# Side-chain swaps in a minibinder against a Paenibacillus TetR family regulator

The target is a TetR family transcriptional regulator from Paenibacillus.

Target sequence: MDKTKSAILDSALALFIEKGYKKTTIREIVNHSGVLIGSIYYYFKNKDDIFHSLIVDVFSLVDEYTNIHISPINSPVCKYAVACTLELYIADMNEHGAELICEGYNSPSILDSLVKHAAMRSERIFEEYNPALNFSDYCRLTLAIKGVTRNFIENLRSNDSFPMESVIDTLLDISLRTYNVPADEIVQTKQYIKNNEEQLRKAANALMHQALPRK

Starting binder: SEEEMRDLLSRYANARRQLEAILREMREVERTNDPGDPATQARLFELFVQLVLMQIILLFYIVQMAEVLRREQ

Folding the sequences together gives this model.
Amino acid sequence: MDKTKSAILDSALALFIEKGYKKTTIREIVNHSGVLIGSIYYYFKNKDDIFHSLIVDVFSLVDEYTNIHISPINSPVCKYAVACTLELYIADMNEHGAELICEGYNSPSILDSLVKHAAMRSERIFEEYNPALNFSDYCRLTLAIKGVTRNFIENLRSNDSFPMESVIDTLLDISLRTYNVPADEIVQTKQYIKNNEEQLRKAANALMHQALPRK
Amino acid sequence: SEEEMRDLLSRYANARRQLEAILREMREVERTNDPGDPATQARLFELFVQLVLMQIILLFYIVQMAEVLRREQ
């Protein structure tokens, strides 16, 4: 993200926290950030558009580390599987986390932006297996897989839910087969997740209270 | 409501600070340690998992804020 866009977002967040979203004007954001008024309209049509830009910001912050070498998860496919698994852990470990994720997947105002950026990431991970797919294909597949994830999270919230291990196994199987990952790599990836379950749960649990506080 | 939005913004800001702290720690670990060292790799694994977790949480806080605005229009 360029410095001007980042300065605008930082100023918007600071003002939203200080005086509230409704009371904050575009002019105040301009004055606080020190950017030219023309610059803010280049990036944002209104205050609501700022939330789309926050999604971009979060993806940009993390993308730097998608390629770092981390033994044993050096594989981009394994890193994708970790992300899928952690999403389920958040929902399983915290009722407010489950609500947060499910409402997000059902939100018409933001879903397109979330799907677009997740698809950009999936394209980079899986393009070597899918020479015939274009970006629009990845958007539709991403949307479909997020639907599967949402439905599993809804099941995990029910009284007759499937076991978490079965849900993880099925989600990873559907997702990785959809992207034409070789069968032996799918097996290895699922085995990796099982082998690291304790570490993944521990990391998720340690941050859950701070990141998703009740009140 | 304004109170609901203010609460979500506060949660987002707190989670954002945690994500940025994780990124700083990852950069420091990479800068000051041998990447082939098992202790360094264990620490990077832990930080990577935390980074992905915080990304998921941040993204859904943003979606929640956008949804609150949509409901109240």

Nothing here is measured in a lab: every structure and every call on an effect comes from computer prediction.

## Mutant 1: Y12L and V49T

On the binder's first helix, Tyr12 rests against the target's Leu13 and Leu54. On its second, Val49 meets the target's Leu86, Leu200 and Ala203.

The pair is predicted to be harmless, and the starting design remains the incumbent. The binder shifts, leaving Leu12 just grazing the target's Ile55. Thr49 keeps both leucine contacts, probably because threonine shares valine's branched shape.

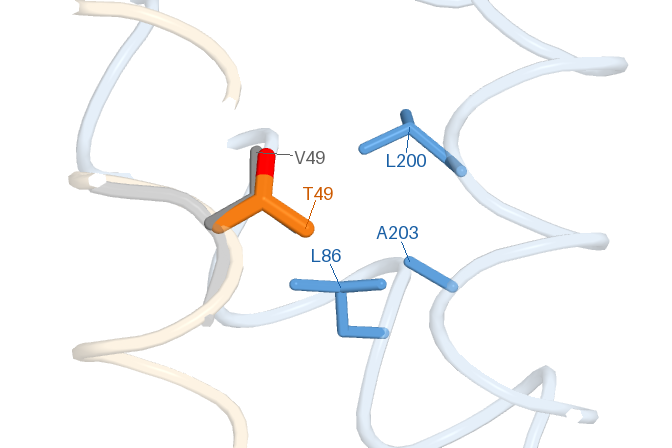
V49T beside the target's Leu86, Leu200 and Ala203, with the old side chain gray, the new one orange and target residues blue. Dashes in these pictures mark polar contacts in a single prediction; a bond that most other predictions lack is treated as absent in the text.

## Mutant 2: L9F and Q41F

The binder's Leu9, in helix 1, touches the target's Phe16. Gln41, in helix 2, hydrogen-bonds to the backbone of the target's Ser71.

The predicted effect is neutral, so neither swap is kept. Phe9 spreads over the target's Leu13, Phe16, Ile17, Tyr21 and Phe51, while Phe41 lies along its loop from His69 to Pro72. Lost contacts, including the hydrogen bond, may offset the added packing.

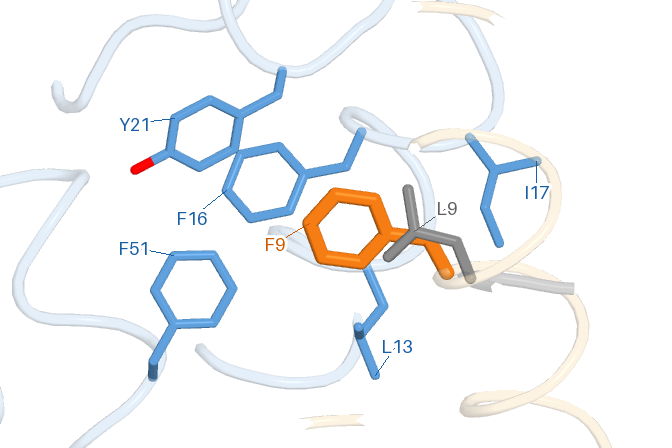
L9F with the target's Leu13, Phe16, Ile17, Tyr21 and Phe51.

## Mutant 3: R6K and F45H

Arg6, in binder helix 1, hydrogen-bonds to the backbone of the target's Lys19. Phe45, in helix 2, sits among the target's Ile70, Ile73, Asn196, Gln199 and Leu200.

Affinity is expected to stay about level, and the incumbent stands. Lys6 only brushes the target's Ile17. His45 keeps Ile73 and hydrogen-bonds to the target's Tyr192 and Gln199, suggesting that this partly polar site accepts a polar ring.

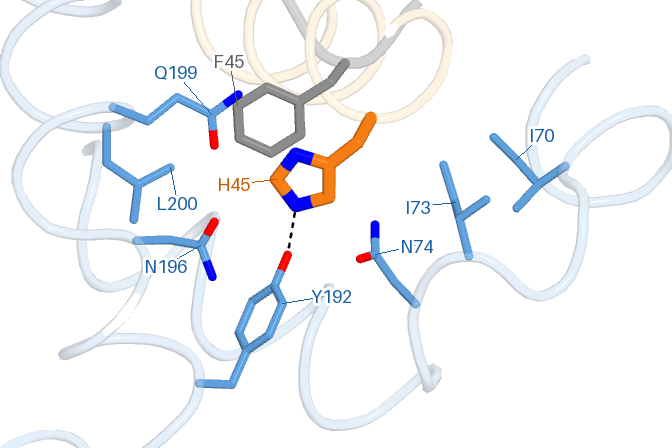
F45H among target residues including Ile73, Tyr192 and Gln199.

## Mutant 4: R27E

Arg27, in binder helix 1, forms a salt bridge with the target's Glu64 and leans on its Tyr65.

This charge reversal is expected to enhance affinity, and the mutant becomes the incumbent. Glu27 has little contact, skimming the target's Tyr65 and His69, but the binder's Glu30 gains a hydrogen bond to His69. Removing the long arginine may let this end of the helix settle against the target's loop, outweighing the lost salt bridge.

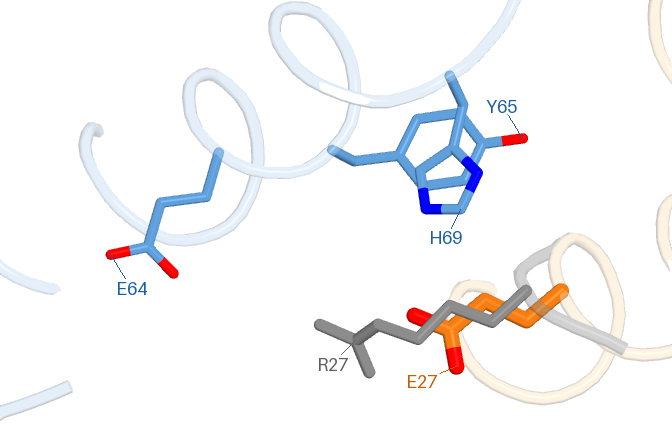
R27E near the target's Glu64, Tyr65 and His69.

## Mutant 5: R16K and F60L

The binder's Arg16, in helix 1, pairs with the target's Asp57. Phe60, in helix 2, presses against the target's Leu100, Ile101, Gly104, Tyr105 and Leu114.

Together the swaps are computed to be favorable, and both join R27E in the new incumbent. Lys16 bridges the target's Asp10 and Asp57 and touches its Leu61. The smaller Leu60 retains only Leu100 and Ile101. The extra salt bridge or an easier fit at position 60 could explain the gain, but neither swap is tested alone.

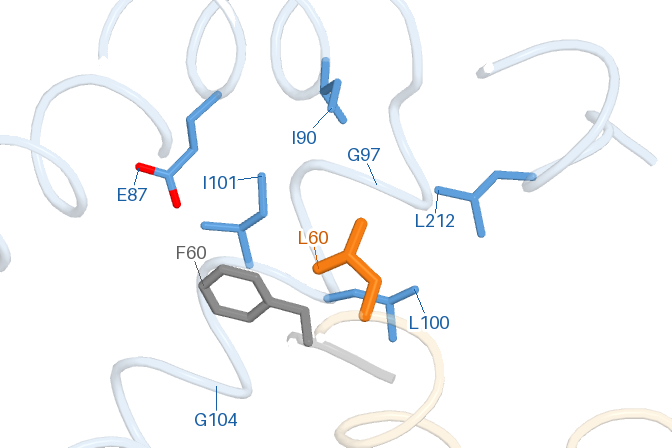
F60L among target residues including Leu100, Ile101 and Gly104.

## Mutant 6: L9Y and F45V

In the incumbent, Leu9 contacts the target's Phe16 and Ile17, while Phe45 reaches its Ile73, Tyr192, Asn196 and Gln199.

The predicted effect is negative, and the mutant is dropped. Tyr9 exchanges the target's Phe16 for Leu13, and Val45 touches only the target's Pro72. Valine seems too short for a site that both phenylalanine and histidine span, although Tyr9 may share the blame.

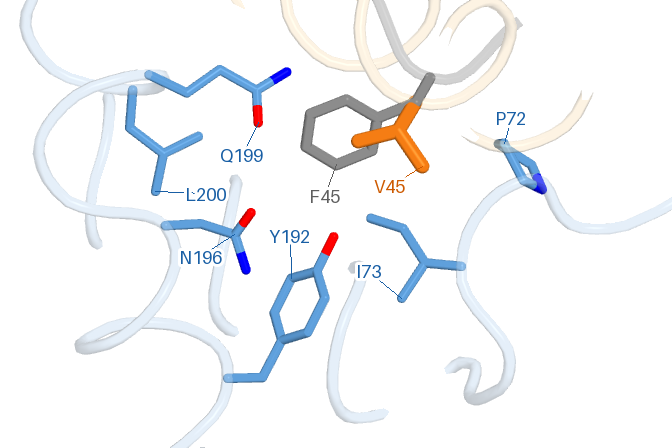
F45V with target residues including Pro72, Ile73, Tyr192 and Gln199.

## Mutant 7: L19P and L59W

Leu19, midway along binder helix 1, rests on the target's Leu61. Leu59, in helix 2, nestles among the target's Ile55, Val58, Phe59 and Leu114.

These swaps are predicted to be harmful and are discarded. Pro19 still touches Leu61, but proline lacks the backbone hydrogen that a helix uses for bonding. Trp59, apparently too bulky for the old pocket, keeps Leu114 and turns toward the target's Gly104 and Ile110. Either change could be responsible.

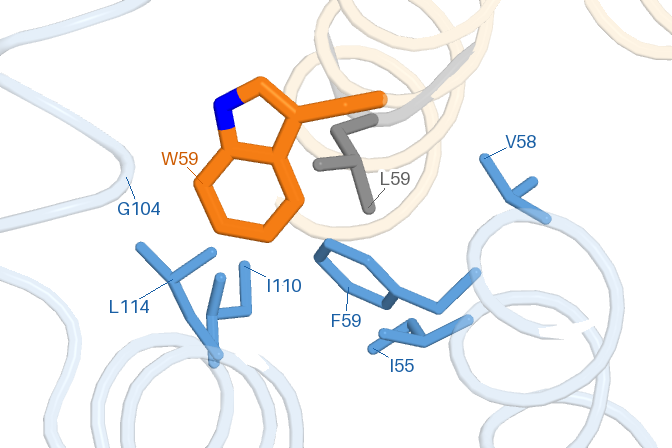
L59W with the target's Ile55, Val58, Phe59, Gly104, Ile110 and Leu114.

## Mutant 8: V49Y and Q64N

Both positions lie in binder helix 2. Val49 contacts the target's Leu86 and Leu200, and Gln64 touches its Leu100.

The combination is expected to reduce affinity, so the incumbent stays. Tyr49 leaves Leu86, lies against the target's Val82, Gln199, Leu200 and Ala203, and hydrogen-bonds to its Tyr192 and Asn196. Asn64 adds a bond to the Leu100 backbone. These gains do not explain the result. Perhaps the large ring displaces the binder, since several helix 1 contacts change.

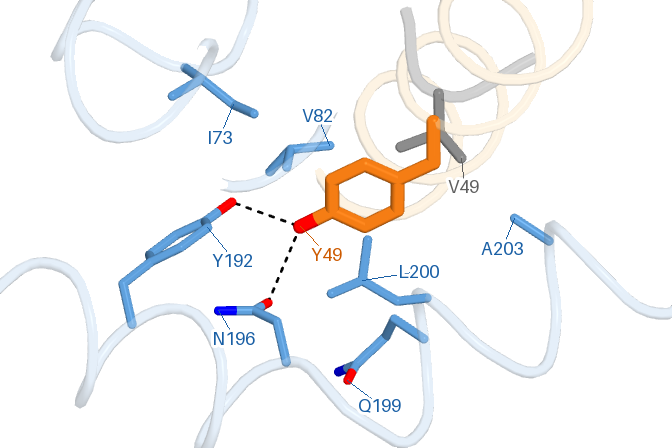
V49Y among target residues including Val82, Tyr192, Asn196 and Leu200.

## Mutant 9: I62T

Ile62, in binder helix 2, lies against the target's Leu54 and Ile55.

The swap is computed to be unfavorable and is not kept. Thr62 stays on Ile55 and hydrogen-bonds to its backbone, but loses Leu54. The binder's Tyr12 also loses its packing against the target's Leu13, Leu54 and Val58. A small polar residue probably fills this hydrophobic patch less well than isoleucine.

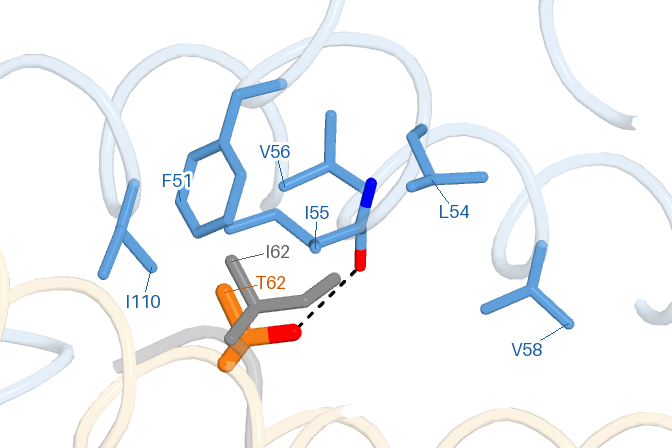
I62T with target residues including Leu54, Ile55 and Val58.

## Mutant 10: E20Q

Glu20, in binder helix 1, makes only glancing contact with the target's Leu61.

Removing its charge is predicted to be harmless, and the incumbent is unchanged. Gln20 is just as peripheral, which likely explains why the charge matters so little.

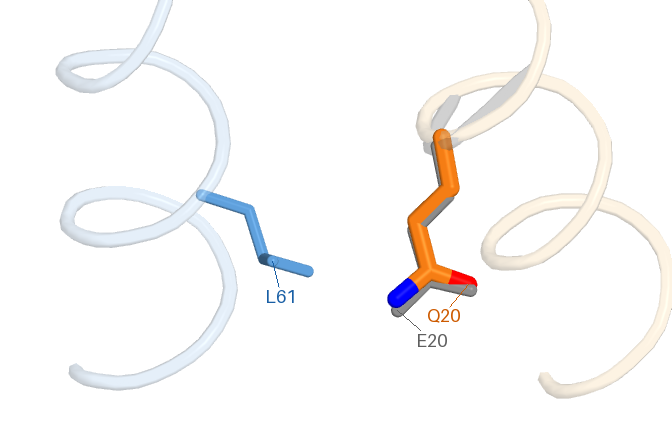
E20Q beside the target's Leu61.

## Mutant 11: S10N

The binder's Ser10, also in helix 1, hardly reaches the target's Ile17.

The predicted effect is negligible, so serine stays. Asn10 does settle against Ile17, but a polar amide probably gains little from a hydrophobic neighbor.

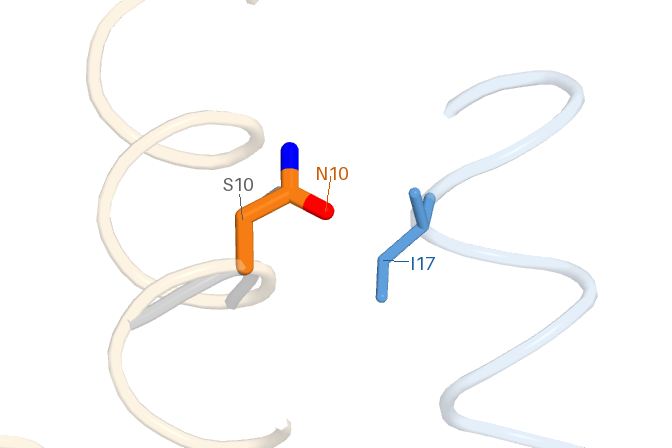
S10N beside the target's Ile17.

## Mutant 12: I62M and M65R

In binder helix 2, Ile62 touches the target's Leu54 and Ile55. One turn later, Met65 rests on the target's Phe51.

This pair is predicted to be severely harmful and is rejected. Met62 keeps Ile55 but trades Leu54 for the target's His52, while Arg65 brings a charge against Phe51. Farther off, the binder's Lys16 loses its salt bridge to the target's Asp57. As with threonine, losing isoleucine's fit may matter, and a charge in this hydrophobic region could add to the cost. The two effects cannot be separated here.

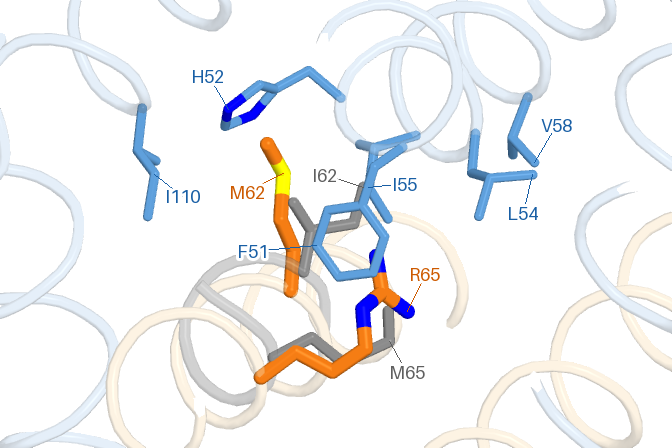
I62M and M65R with target residues including Phe51, His52, Leu54 and Ile55.

## Mutant 13: L9M

The binder's Leu9 sits against the target's Phe16 and Ile17.

Methionine is computed to be neutral here, and leucine is retained. Met9 keeps Phe16, gives up Ile17 and reaches the target's Leu13 and Phe51. Taken with the phenylalanine result, this suggests a patch that accommodates several nonpolar shapes.

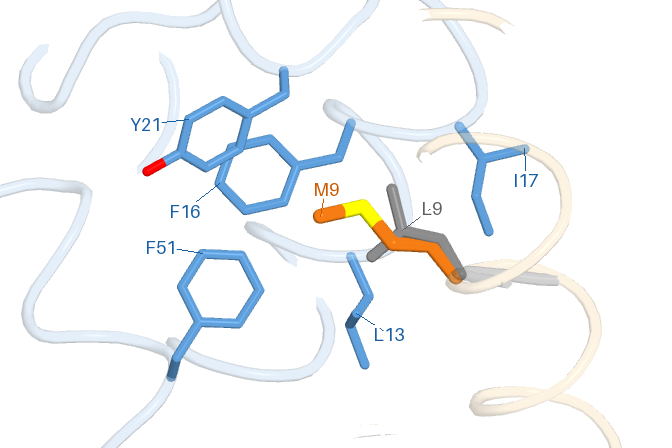
L9M with the target's Leu13, Phe16, Ile17, Tyr21 and Phe51.

## Mutant 14: R6K and E46D

The binder's Arg6 now lies on the target's Ile17 and hydrogen-bonds to its backbone. Glu46, in helix 2, merely grazes the target's Gln199.

No real change in affinity is expected, and neither swap is adopted. Lys6 loses the bond and skims the target's Phe16, Ile17 and Glu18, while Asp46 remains marginal. With R6K now in two neutral mutants, the arginine's bond appears dispensable.

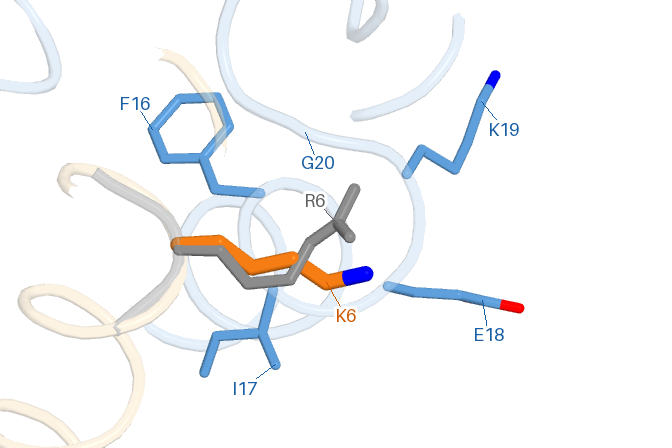
R6K near the target's residues Phe16 through Gly20.

## Mutant 15: F48M

Phe48, in binder helix 2, fits among the target's Tyr65, Pro72, Ile73 and Lys79.

The predicted effect is negative, and phenylalanine stays. Met48 holds on to Pro72 alone, and the binder's Met26 and Glu30 both lose contact with the target's Ile68. The broad, rigid ring probably anchors this end of the binder in a way that a flexible chain cannot.

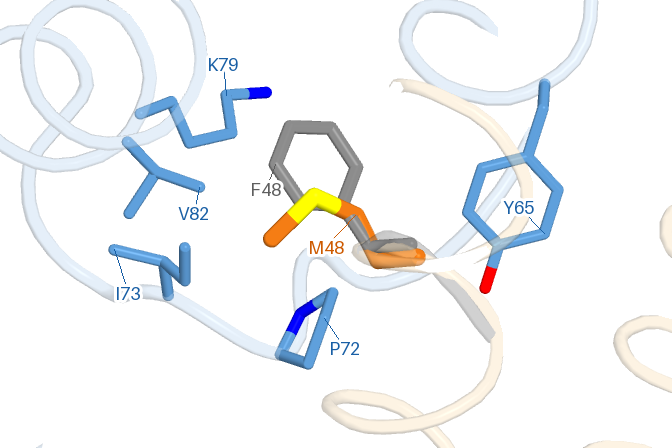
F48M with the target's Tyr65, Pro72, Ile73, Lys79 and Val82.

## The overall best design

Mutant 5, carrying R16K, R27E and F60L, finishes as the incumbent. Its predicted binding is far better than that of the starting design, and its interface is modelled with confidence.

Final binder: SEEEMRDLLSRYANAKRQLEAILREMEEVERTNDPGDPATQARLFELFVQLVLMQIILLLYIVQMAEVLRREQ

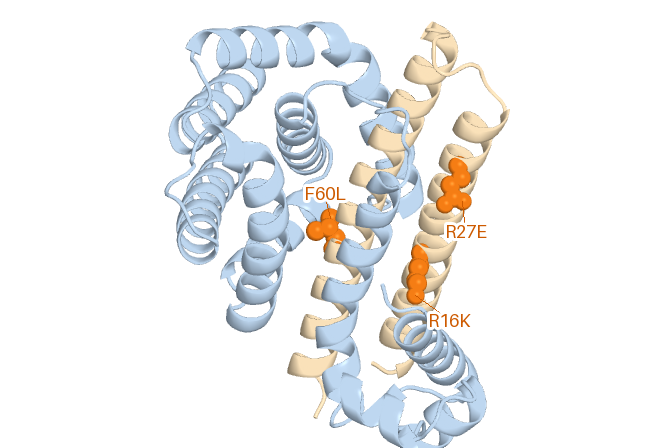
The final complex, with the target pale blue, the binder pale orange and the side chains that differ from the start shown as orange spheres.

## What this target wants from a binder

The predictions favor a largely hydrophobic second helix. Single swaps give the clearest support to an aromatic ring at binder position 48 and isoleucine at 62. Paired swaps suggest keeping a ring at 45, a small branched residue at 49, leucine at 59 and a nonpolar residue at 65. The binder's Val52, Leu53 and Ile56 cover the target's surface around Leu86, and Gln55 hydrogen-bonds to its Arg121, though none of these four is varied.

On the first helix, the predictions favor glutamate over arginine at 27, with Glu30 bonding to the target's loop at His69. Lys16, between the target's Asp10 and Asp57, is favored jointly with Leu60 on the second helix. Binder positions 6, 10, 20 and 46 tolerate conservative swaps, and position 9 accepts several nonpolar side chains.

The changes to avoid are methionine at 48 and threonine at 62. The pairs L9Y with F45V, L19P with L59W, V49Y with Q64N and especially I62M with M65R are also predicted to weaken binding. Throughout, preserving the fit of the hydrophobic core appears to count for more than adding contacts.